# Shaping a minibinder against Legionella YceD

This site on Legionella YceD, the large ribosomal RNA subunit accumulation protein, mixes exposed hydrophobic side chains with acidic ones. A binder has to cover the greasy patches without leaving the neighboring carboxylates short of water or polar partners.

The target sequence: MQINLRKAVNQGPQHLSLTLTERLPYYIEPPVHLECGYAVERKDNYYLVNLNVRGDLTITCQRCLKPFAHAYANHLELAVCGSEEAAEKLLTTYEAIVALDNQIDLEGLITDELHLYSPQSHEDPNECDPEIAAYIHAERQ

The starting design, an 84-residue helical minibinder: NNNPPYSIDFRLQAVEGILAQLEENPDVSEEDLEEIRERYAIAREKAEEAAGGDEVAQVKARFEFRKFARLAREIQQKVEEQQQ

Co-folded model of the target and the binder:
């Protein structure tokens, strides 16, 4: 899904629902249903994007292989600019990305965030079955 | 807004897992592997520079992690298109 940043500035805060089935982390069970809120602000030489994404994930624990529910919630503030040179100047203040033609691939951006921000195992190790975890470690050898 | 911050180490671990999967996939071209290995090397270097807690260094590392993740997604898309 492509978002035109100039239009988004004029539209104000936006909400949408996404269903992701492809290119997910292998430990996340498809489909993934997400509620997304974003807003875009025009600055002098960049757009400032605030993105909030939330949803319930089913994750296969990579330690014990039992599925668990994860309440995913992520807030992302990005400066979107037209060149690597501009992005490098912004990195003193913001996480920046380069996008041509004032477009961002919102679905792609959210998919990338799932790869970077989703846990691969139970956050509390005591929720793992110790017998299953020991068995899995032995087989990986 | 309410999400606890993820550390540079957490993101580096995620990136290393993605790289390992691409390395093991026989449908990924050697050209794409060379490109993503290069992106990984840059991301790792920035993560090491950020290890001392410098805020700007951490932002630069996150910038490189995002570029890695985007390239990984593009490679996965190529592979899926070839299988159709």
């Amino acid at each position: 899904m492509q978002i035109n940043l100039r239009k988004a500035v004029n539209q104000g805060p936006q909400h949408l629902s996404l269903t992701l089935t492809e290119r997910l982390p292998y430990y996340i069970e498809p489909p993934v249903h997400l509620e997304c809120g974003y807003a875009v602000e025009r600055k002098d030489n960049y757009y400032l994007v605030n993105l909030n994404v939330r949803g319930d994930l089913t994750i296969t624990c990579q330690r014990c292989l039992k599925p668990f529910a994860h309440a995913y919630a992520n807030h992302l503030e990005l400066a979107v600019c037209g060149s690597e040179e501009a992005a490098e100047k912004l990195l003193t203040t913001y996480e920046a990305i380069v996008a041509l033609d004032n477009q961002i691939d919102l679905e792609g951006l959210i998919t990338d965030e799932l790869h970077l921000y989703s846990p691969q195992s139970h956050e509390d190790p005591n929720e793992c079955d110790p017998e299953i975890a020991a068995y899995i470690h032995a087989e990986r050898q | 807004n309410n999400n606890p911050p993820y550390s540079i180490d957490f993101r580096l671990q995620a990136v290393e897992g993605i790289l390992a999967q691409l390395e093991e996939n026989p449908d990924v071209s050697e050209e794409d592997l060379e490109e993503i290995r290069e992106r990984y090397a840059i991301a790792r270097e920035k993560a090491e520079e950020a290890a001392g807690g410098d805020e700007v260094a951490q932002v630069k590392a996150r910038f490189e992690f995002r570029k890695f993740a985007r390239l990984a997604r593009e490679i996965q898309q190529k592979v899926e298109e070839q299988q159709q």

All structures and binding outcomes here are computed, and none has been checked by experiment.

## N3→S and Q21→L

Swapped into the starting design, N3→S and Q21→L impair predicted binding. Binder loop position 3 has no stable contact either way, while position 21, in helix 1, trades target Y26 for Y27. That shift does not clearly explain the loss.

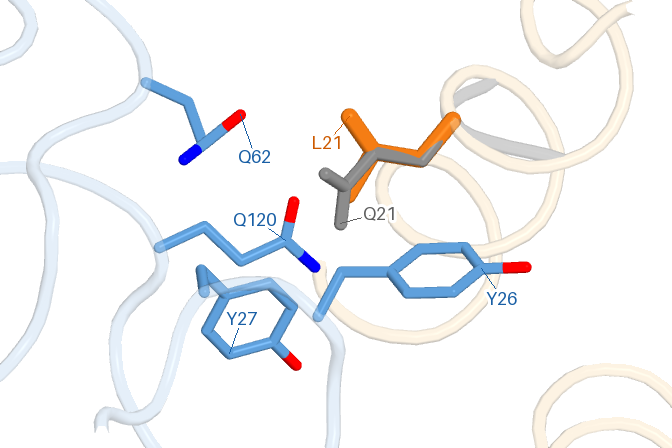
Q21→L near target Y26, Y27, Q62 and Q120, with the old binder overlaid on the new pose (old side chain gray, new orange, target residues blue). In every panel, a dashed line is a polar contact in that particular model; the text follows the consensus of the predictions, so the two can differ.

## V59→A

With V59→A included, the binder is expected to outbind the starting design. In helix 3, valine lies against target L91 and E95, and alanine keeps only L91. Binder V56 and K60 lose packing, but binder R70 gains a hydrogen bond to the target's V98 backbone, so the helix may settle differently. The swap is carried forward.

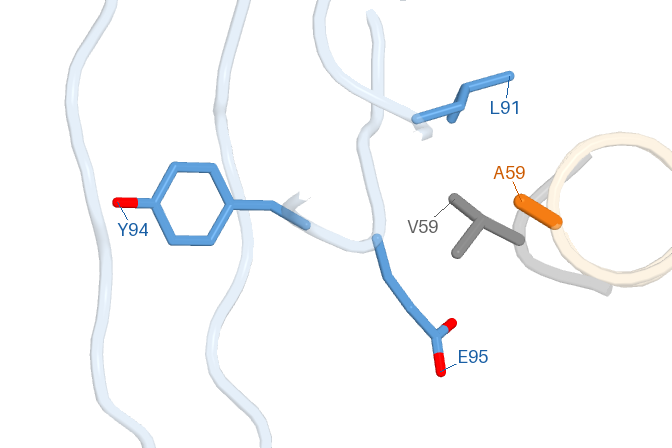
V59→A beside target L91, Y94 and E95.

## R70→H

For predicted binding, R70→H is detrimental. The helix 3 arginine donates a hydrogen bond to the target's V98 backbone, whereas histidine only grazes target D112. Losing that bond may contribute, though the ring could also simply fit less well than a flexible cation.

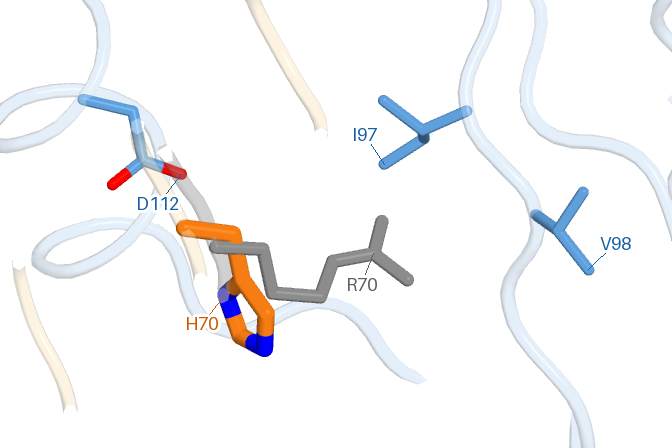
R70→H near target I97, V98 and D112.

## A59→I and A69→R

The variant with A59→I and A69→R is modeled to bind about as well as the best design so far. Along helix 3, isoleucine extends from target L91 to T93, Y94 and E95, and arginine adds a salt bridge to target D112. Binder R73, however, loses its bonds to target D105 and G108, perhaps offsetting the gains. Neither swap is kept.

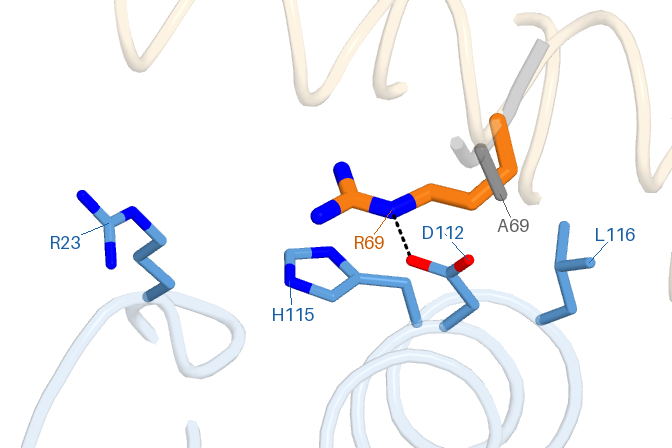
A69→R among target R23, D112, H115 and L116.

## Y6→A, R66→N and E80→R

Together, Y6→A, R66→N and E80→R severely impair predicted binding. Binder R66, in helix 3, pairs with target E95 and E113, which the short, neutral asparagine scarcely reaches. The loop alanine still meets target Y117, and position 80 switches its salt bridge from target R23 to E22. I suspect the loss of R66 most, though it is not isolated here.

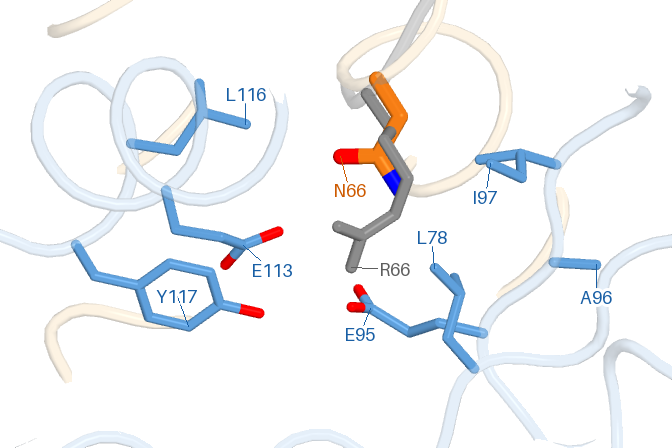
R66→N with target L78, E95, I97 and E113.

## N3→P, P5→Y and G17→D

With N3→P, P5→Y and G17→D, the binder is predicted to outbind the best design so far. None of the old residues holds a stable contact. Now the loop tyrosine hydrogen-bonds to target H70 and rests against Y117, S118, P119 and E123, while the new proline brushes target E123. In helix 1, aspartate accepts a hydrogen bond from target Q120. The gain plausibly comes from engaging more surface, and all three swaps are kept.

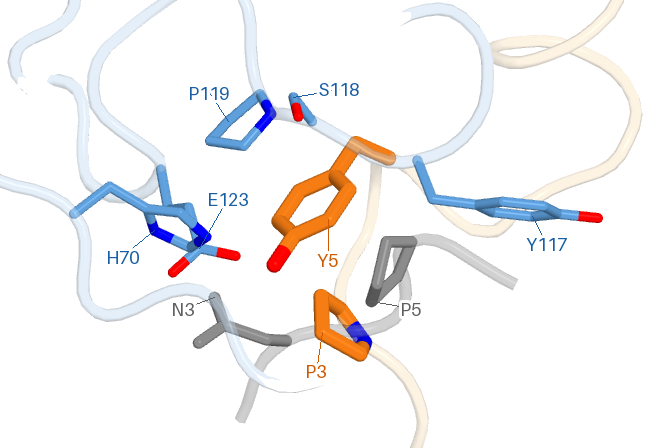
P5→Y and N3→P beside target H70, Y117, S118, P119 and E123.

## D17→Y, R39→Q and R70→K

The combination of D17→Y, R39→Q and R70→K is detrimental to modeled binding. Tyrosine gives up the hydrogen bond to target Q120 to lean on Y26, and glutamine in helix 2 drops a glancing contact with target E84. Lysine loses the bond to the target's V98 backbone. The blame cannot be assigned to one swap.

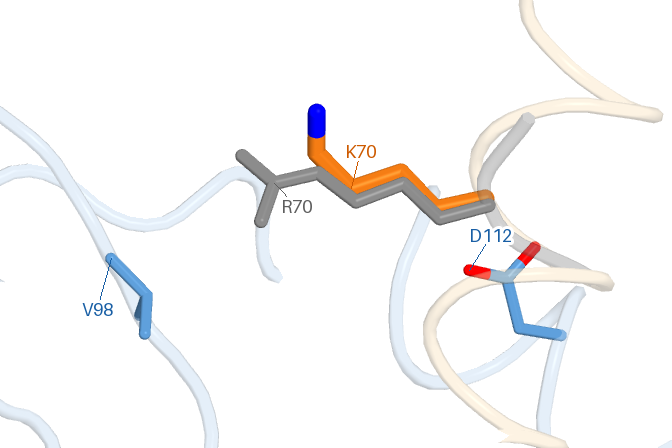
R70→K near target V98 and D112.

## R11→V and R66→F

The R11→V, R66→F variant is a weaker predicted binder than the best design so far. Valine in helix 1 keeps the packing but cannot hydrogen-bond to the target backbone at H115 and L116. Phenylalanine reaches target L76 but sits against E95 and E113 with no charge to offer, and binder R62 also loses its salt bridge to target E95. Covering unpaired acids is probably costly.

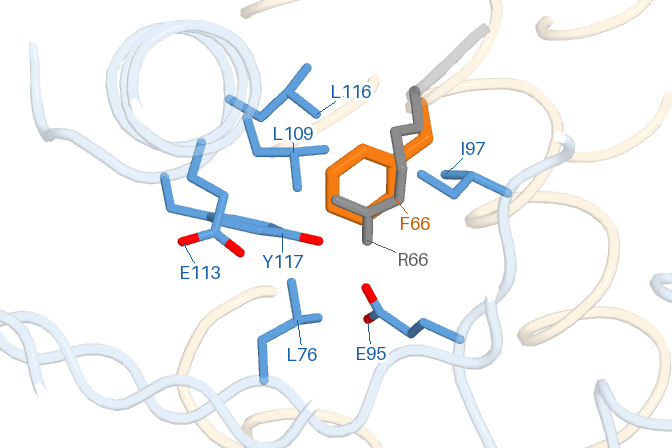
R66→F among target L76, E95, I97 and E113.

## Q21→F and K67→P

Swapped into the best design so far, Q21→F and K67→P sharply weaken predicted binding. Beforehand, the glutamine touches target Y26 and the lysine pairs with target E84. The variant cannot be placed reliably, so its contacts are unknown. Proline removes the charge and may distort helix 3, though phenylalanine could contribute too.

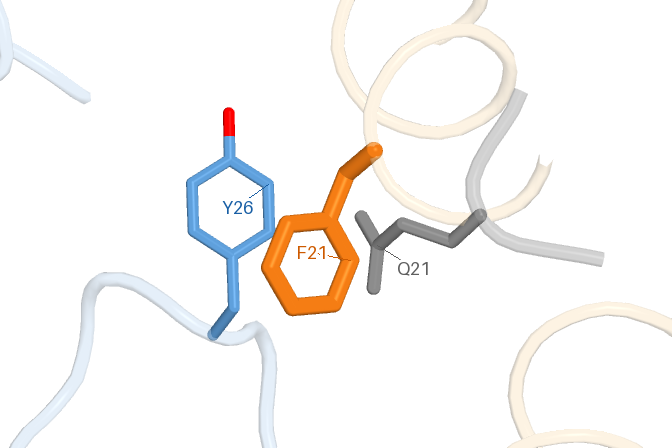
Q21→F with target Y26.

## Y6→F, R11→I and Q76→I

Carrying Y6→F, R11→I and Q76→I, the binder is expected to track the best design so far closely. Phenylalanine touches target L116 as well as Y117, and position 76 stays against target R23. Position 11 keeps contact with target L116 but forfeits its hydrogen bonds to the target backbone, which look dispensable in this setting. The swaps are dropped.

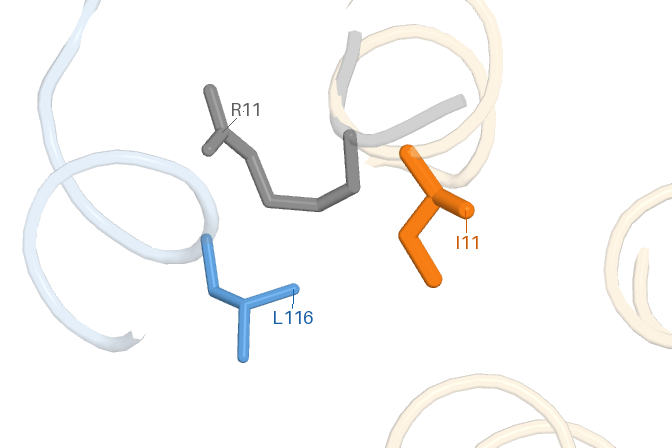
R11→I beside target L116, with the old binder overlaid on the new pose.

## D17→E, R73→K and E80→A

For computed binding, D17→E, R73→K and E80→A are together highly detrimental. Glutamate touches target Q120 without the hydrogen bond. In helix 3, arginine's broad guanidinium spans target D105 and D112, whereas lysine bridges only D112 and approaches the target's positive R23. Alanine abandons the salt bridge to that same arginine. Any of these polar changes could matter.

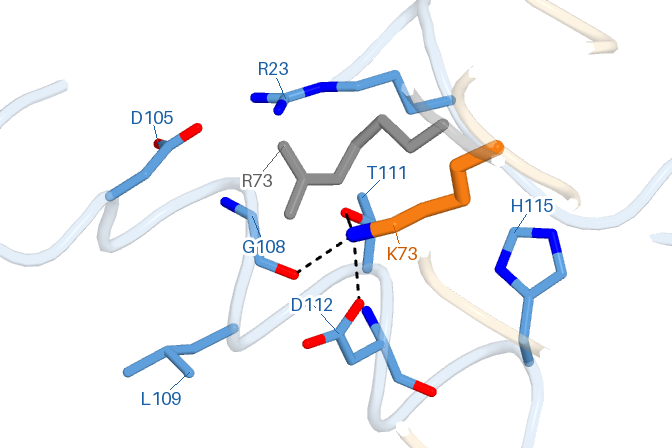
R73→K among target R23, D105, G108, T111, D112 and H115.

## F65→L

The F65→L variant is essentially no different from the best design so far in predicted binding. The helix 3 ring rests on target L116, which leucine only skims, suggesting that this contact contributes little. Phenylalanine stays.

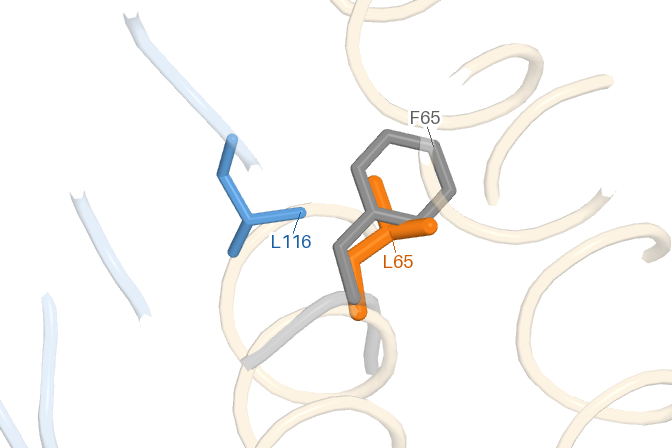
F65→L beside target L116.

## R11→Q and K60→E

Introduced together, R11→Q and K60→E boost predicted binding. Glutamine retains just the hydrogen bond to the target's L116 backbone, while glutamate in helix 3 settles against target L91, which lysine hardly reaches. Binder Y6 also gains a hydrogen bond to target E95. Better overall seating may be responsible, and both swaps are carried forward.

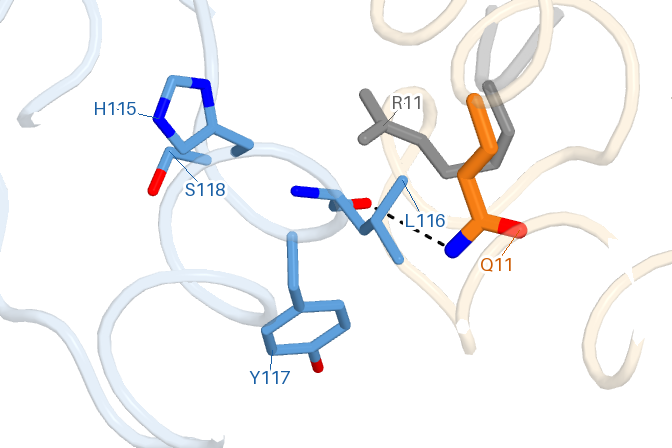
R11→Q near target H115, L116, Y117 and S118.

## A41→E and F65→L

With A41→E and F65→L, the binder is expected to roughly match the best design so far. Position 41, in helix 2, has no lasting target contact before or after, and leucine again loosens the contact with target L116. Neither is adopted.

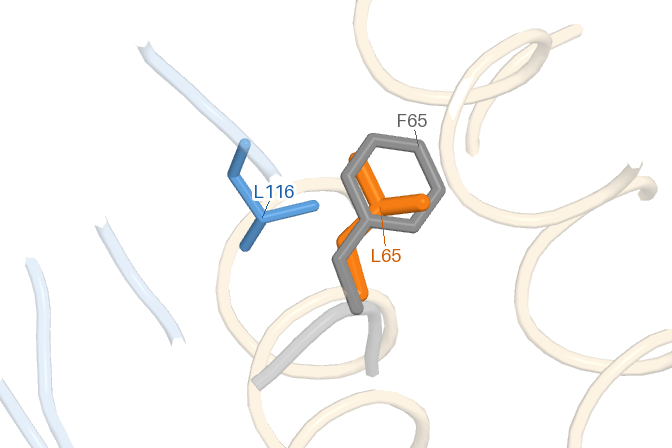
F65→L with target L116.

## Y6→N, A41→E and R70→K

For predicted binding, Y6→N, A41→E and R70→K are about neutral together and are not kept. Asparagine loses the hydrogen bond to target E95, glutamate stays off the interface, and lysine trades the target's V98 backbone for a brush with D112. That backbone bond is apparently not essential, at least with a cation in place.

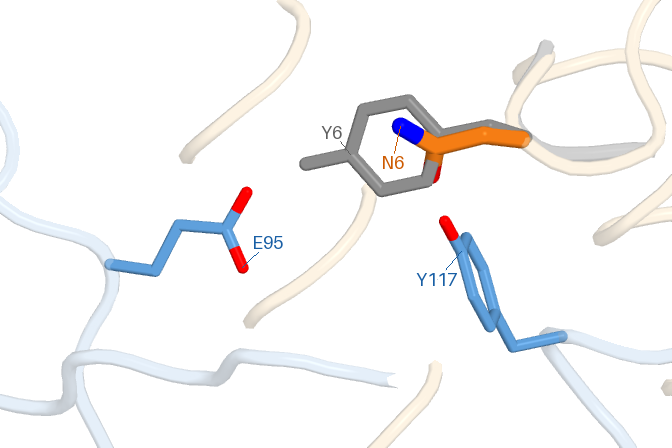
Y6→N near target E95 and Y117.

## Y6→N

The variant with Y6→N alone is modeled to bind much like the best design so far. Asparagine still touches target Y117, and the lost hydrogen bond to target E95 seems to be worth little. Tyrosine remains.

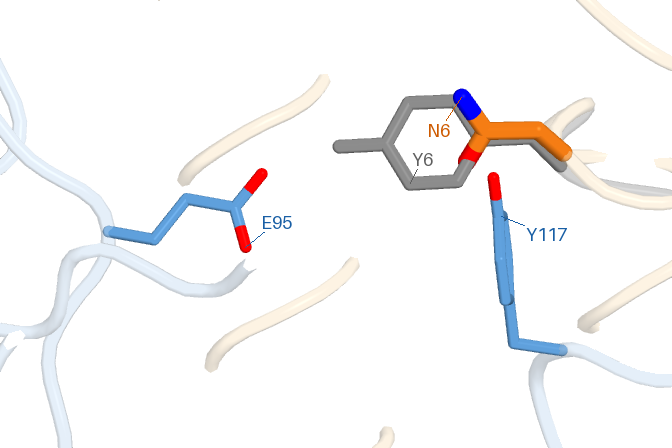
Y6→N alone, with target E95 and Y117.

## Y5→E

Swapped into the best design so far, Y5→E impairs predicted binding. The loop tyrosine hydrogen-bonds to target H70 and E123 and covers Y117 through P119. Glutamate touches only target E123, acid against acid. Lost packing and charge repulsion probably both count.

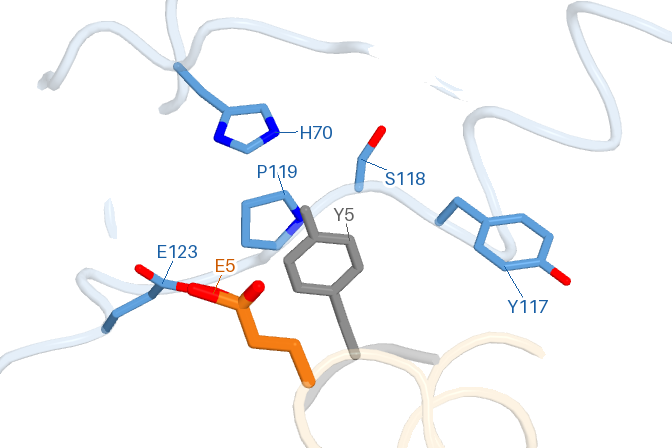
Y5→E beside target H70, Y117, S118, P119 and E123.

## P3→V, Y5→L and E60→V

With P3→V, Y5→L and E60→V, the binder is predicted to stay about level with the best design so far. Position 3 lets go of target Y117, and position 60 stays on target L91. Leucine touches target P119 and E123 without tyrosine's hydrogen bonds, hinting that uncharged bulk can suffice here. None is retained.

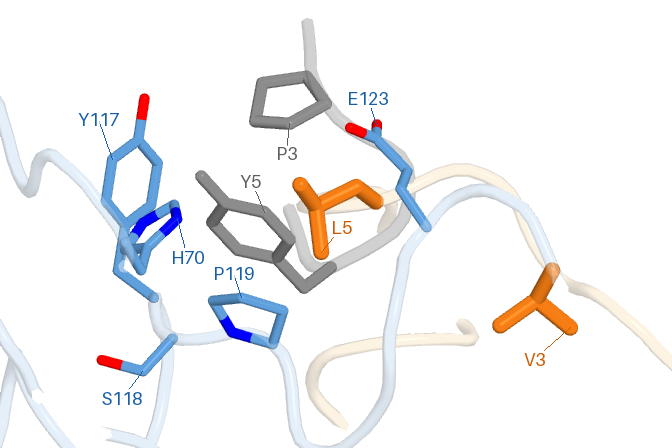
Y5→L and P3→V near target H70, Y117, S118, P119 and E123.

## Q13→G, D17→N and A59→V

The set Q13→G, D17→N and A59→V is roughly neutral for modeled binding and is not kept. Position 13, in helix 1, remains without a stable contact, and asparagine preserves the hydrogen bond to target Q120 without a charge. Valine regains target E95, so alanine's earlier advantage may depend on context or be masked here.

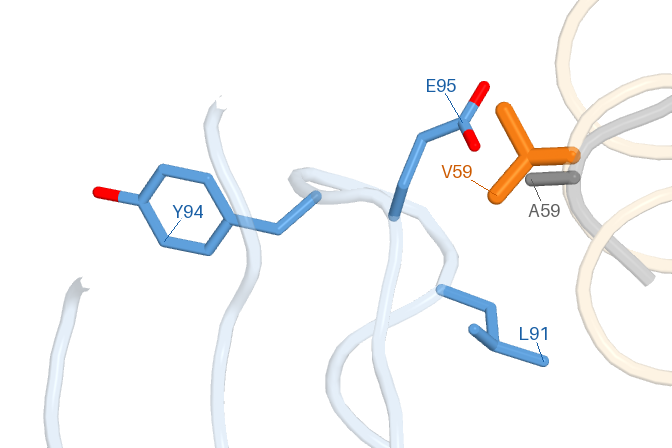
A59→V beside target L91, Y94 and E95.

## The final design and what YceD wants

The best design overall carries N3→P, P5→Y, R11→Q, G17→D, V59→A and K60→E. It is predicted to bind far better than the start, through a confidently modeled interface.

Its sequence: NNPPYYSIDFQLQAVEDILAQLEENPDVSEEDLEEIRERYAIAREKAEEAAGGDEVAQAEARFEFRKFARLAREIQQKVEEQQQ

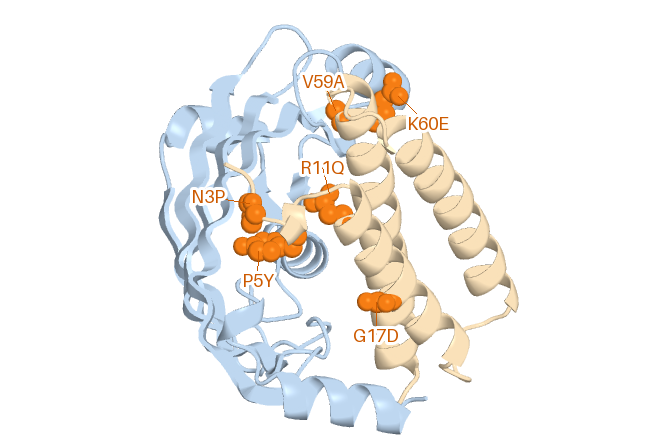
The final complex, with the target pale blue, the binder pale orange and side chains that differ from the start as orange spheres.

The predictions favor a helix 3 that answers the target's acids with long cations. Binder R66 pairs with target E95 and E113, and binder R73 with target D105 and D112, supported by binder R62 and K67. Every variant replacing R66, K67 or R73 fares worse, though always alongside other swaps. Binder F63, never varied, covers the hydrophobic patch around target L91, and alanine suits nearby position 59. At position 70, arginine is favored over histidine, and lysine can be tolerated.

Beyond that helix, the models favor a bulky, uncharged side chain at binder position 5 and, less certainly, a short hydrogen-bonding one at 17. Binder Q11 and E60 help as a pair, while positions 6 and 65 are forgiving. The predictions argue against an acid facing target E123, uncharged residues facing target E95 and E113 from position 66, and, tentatively, proline within helix 3.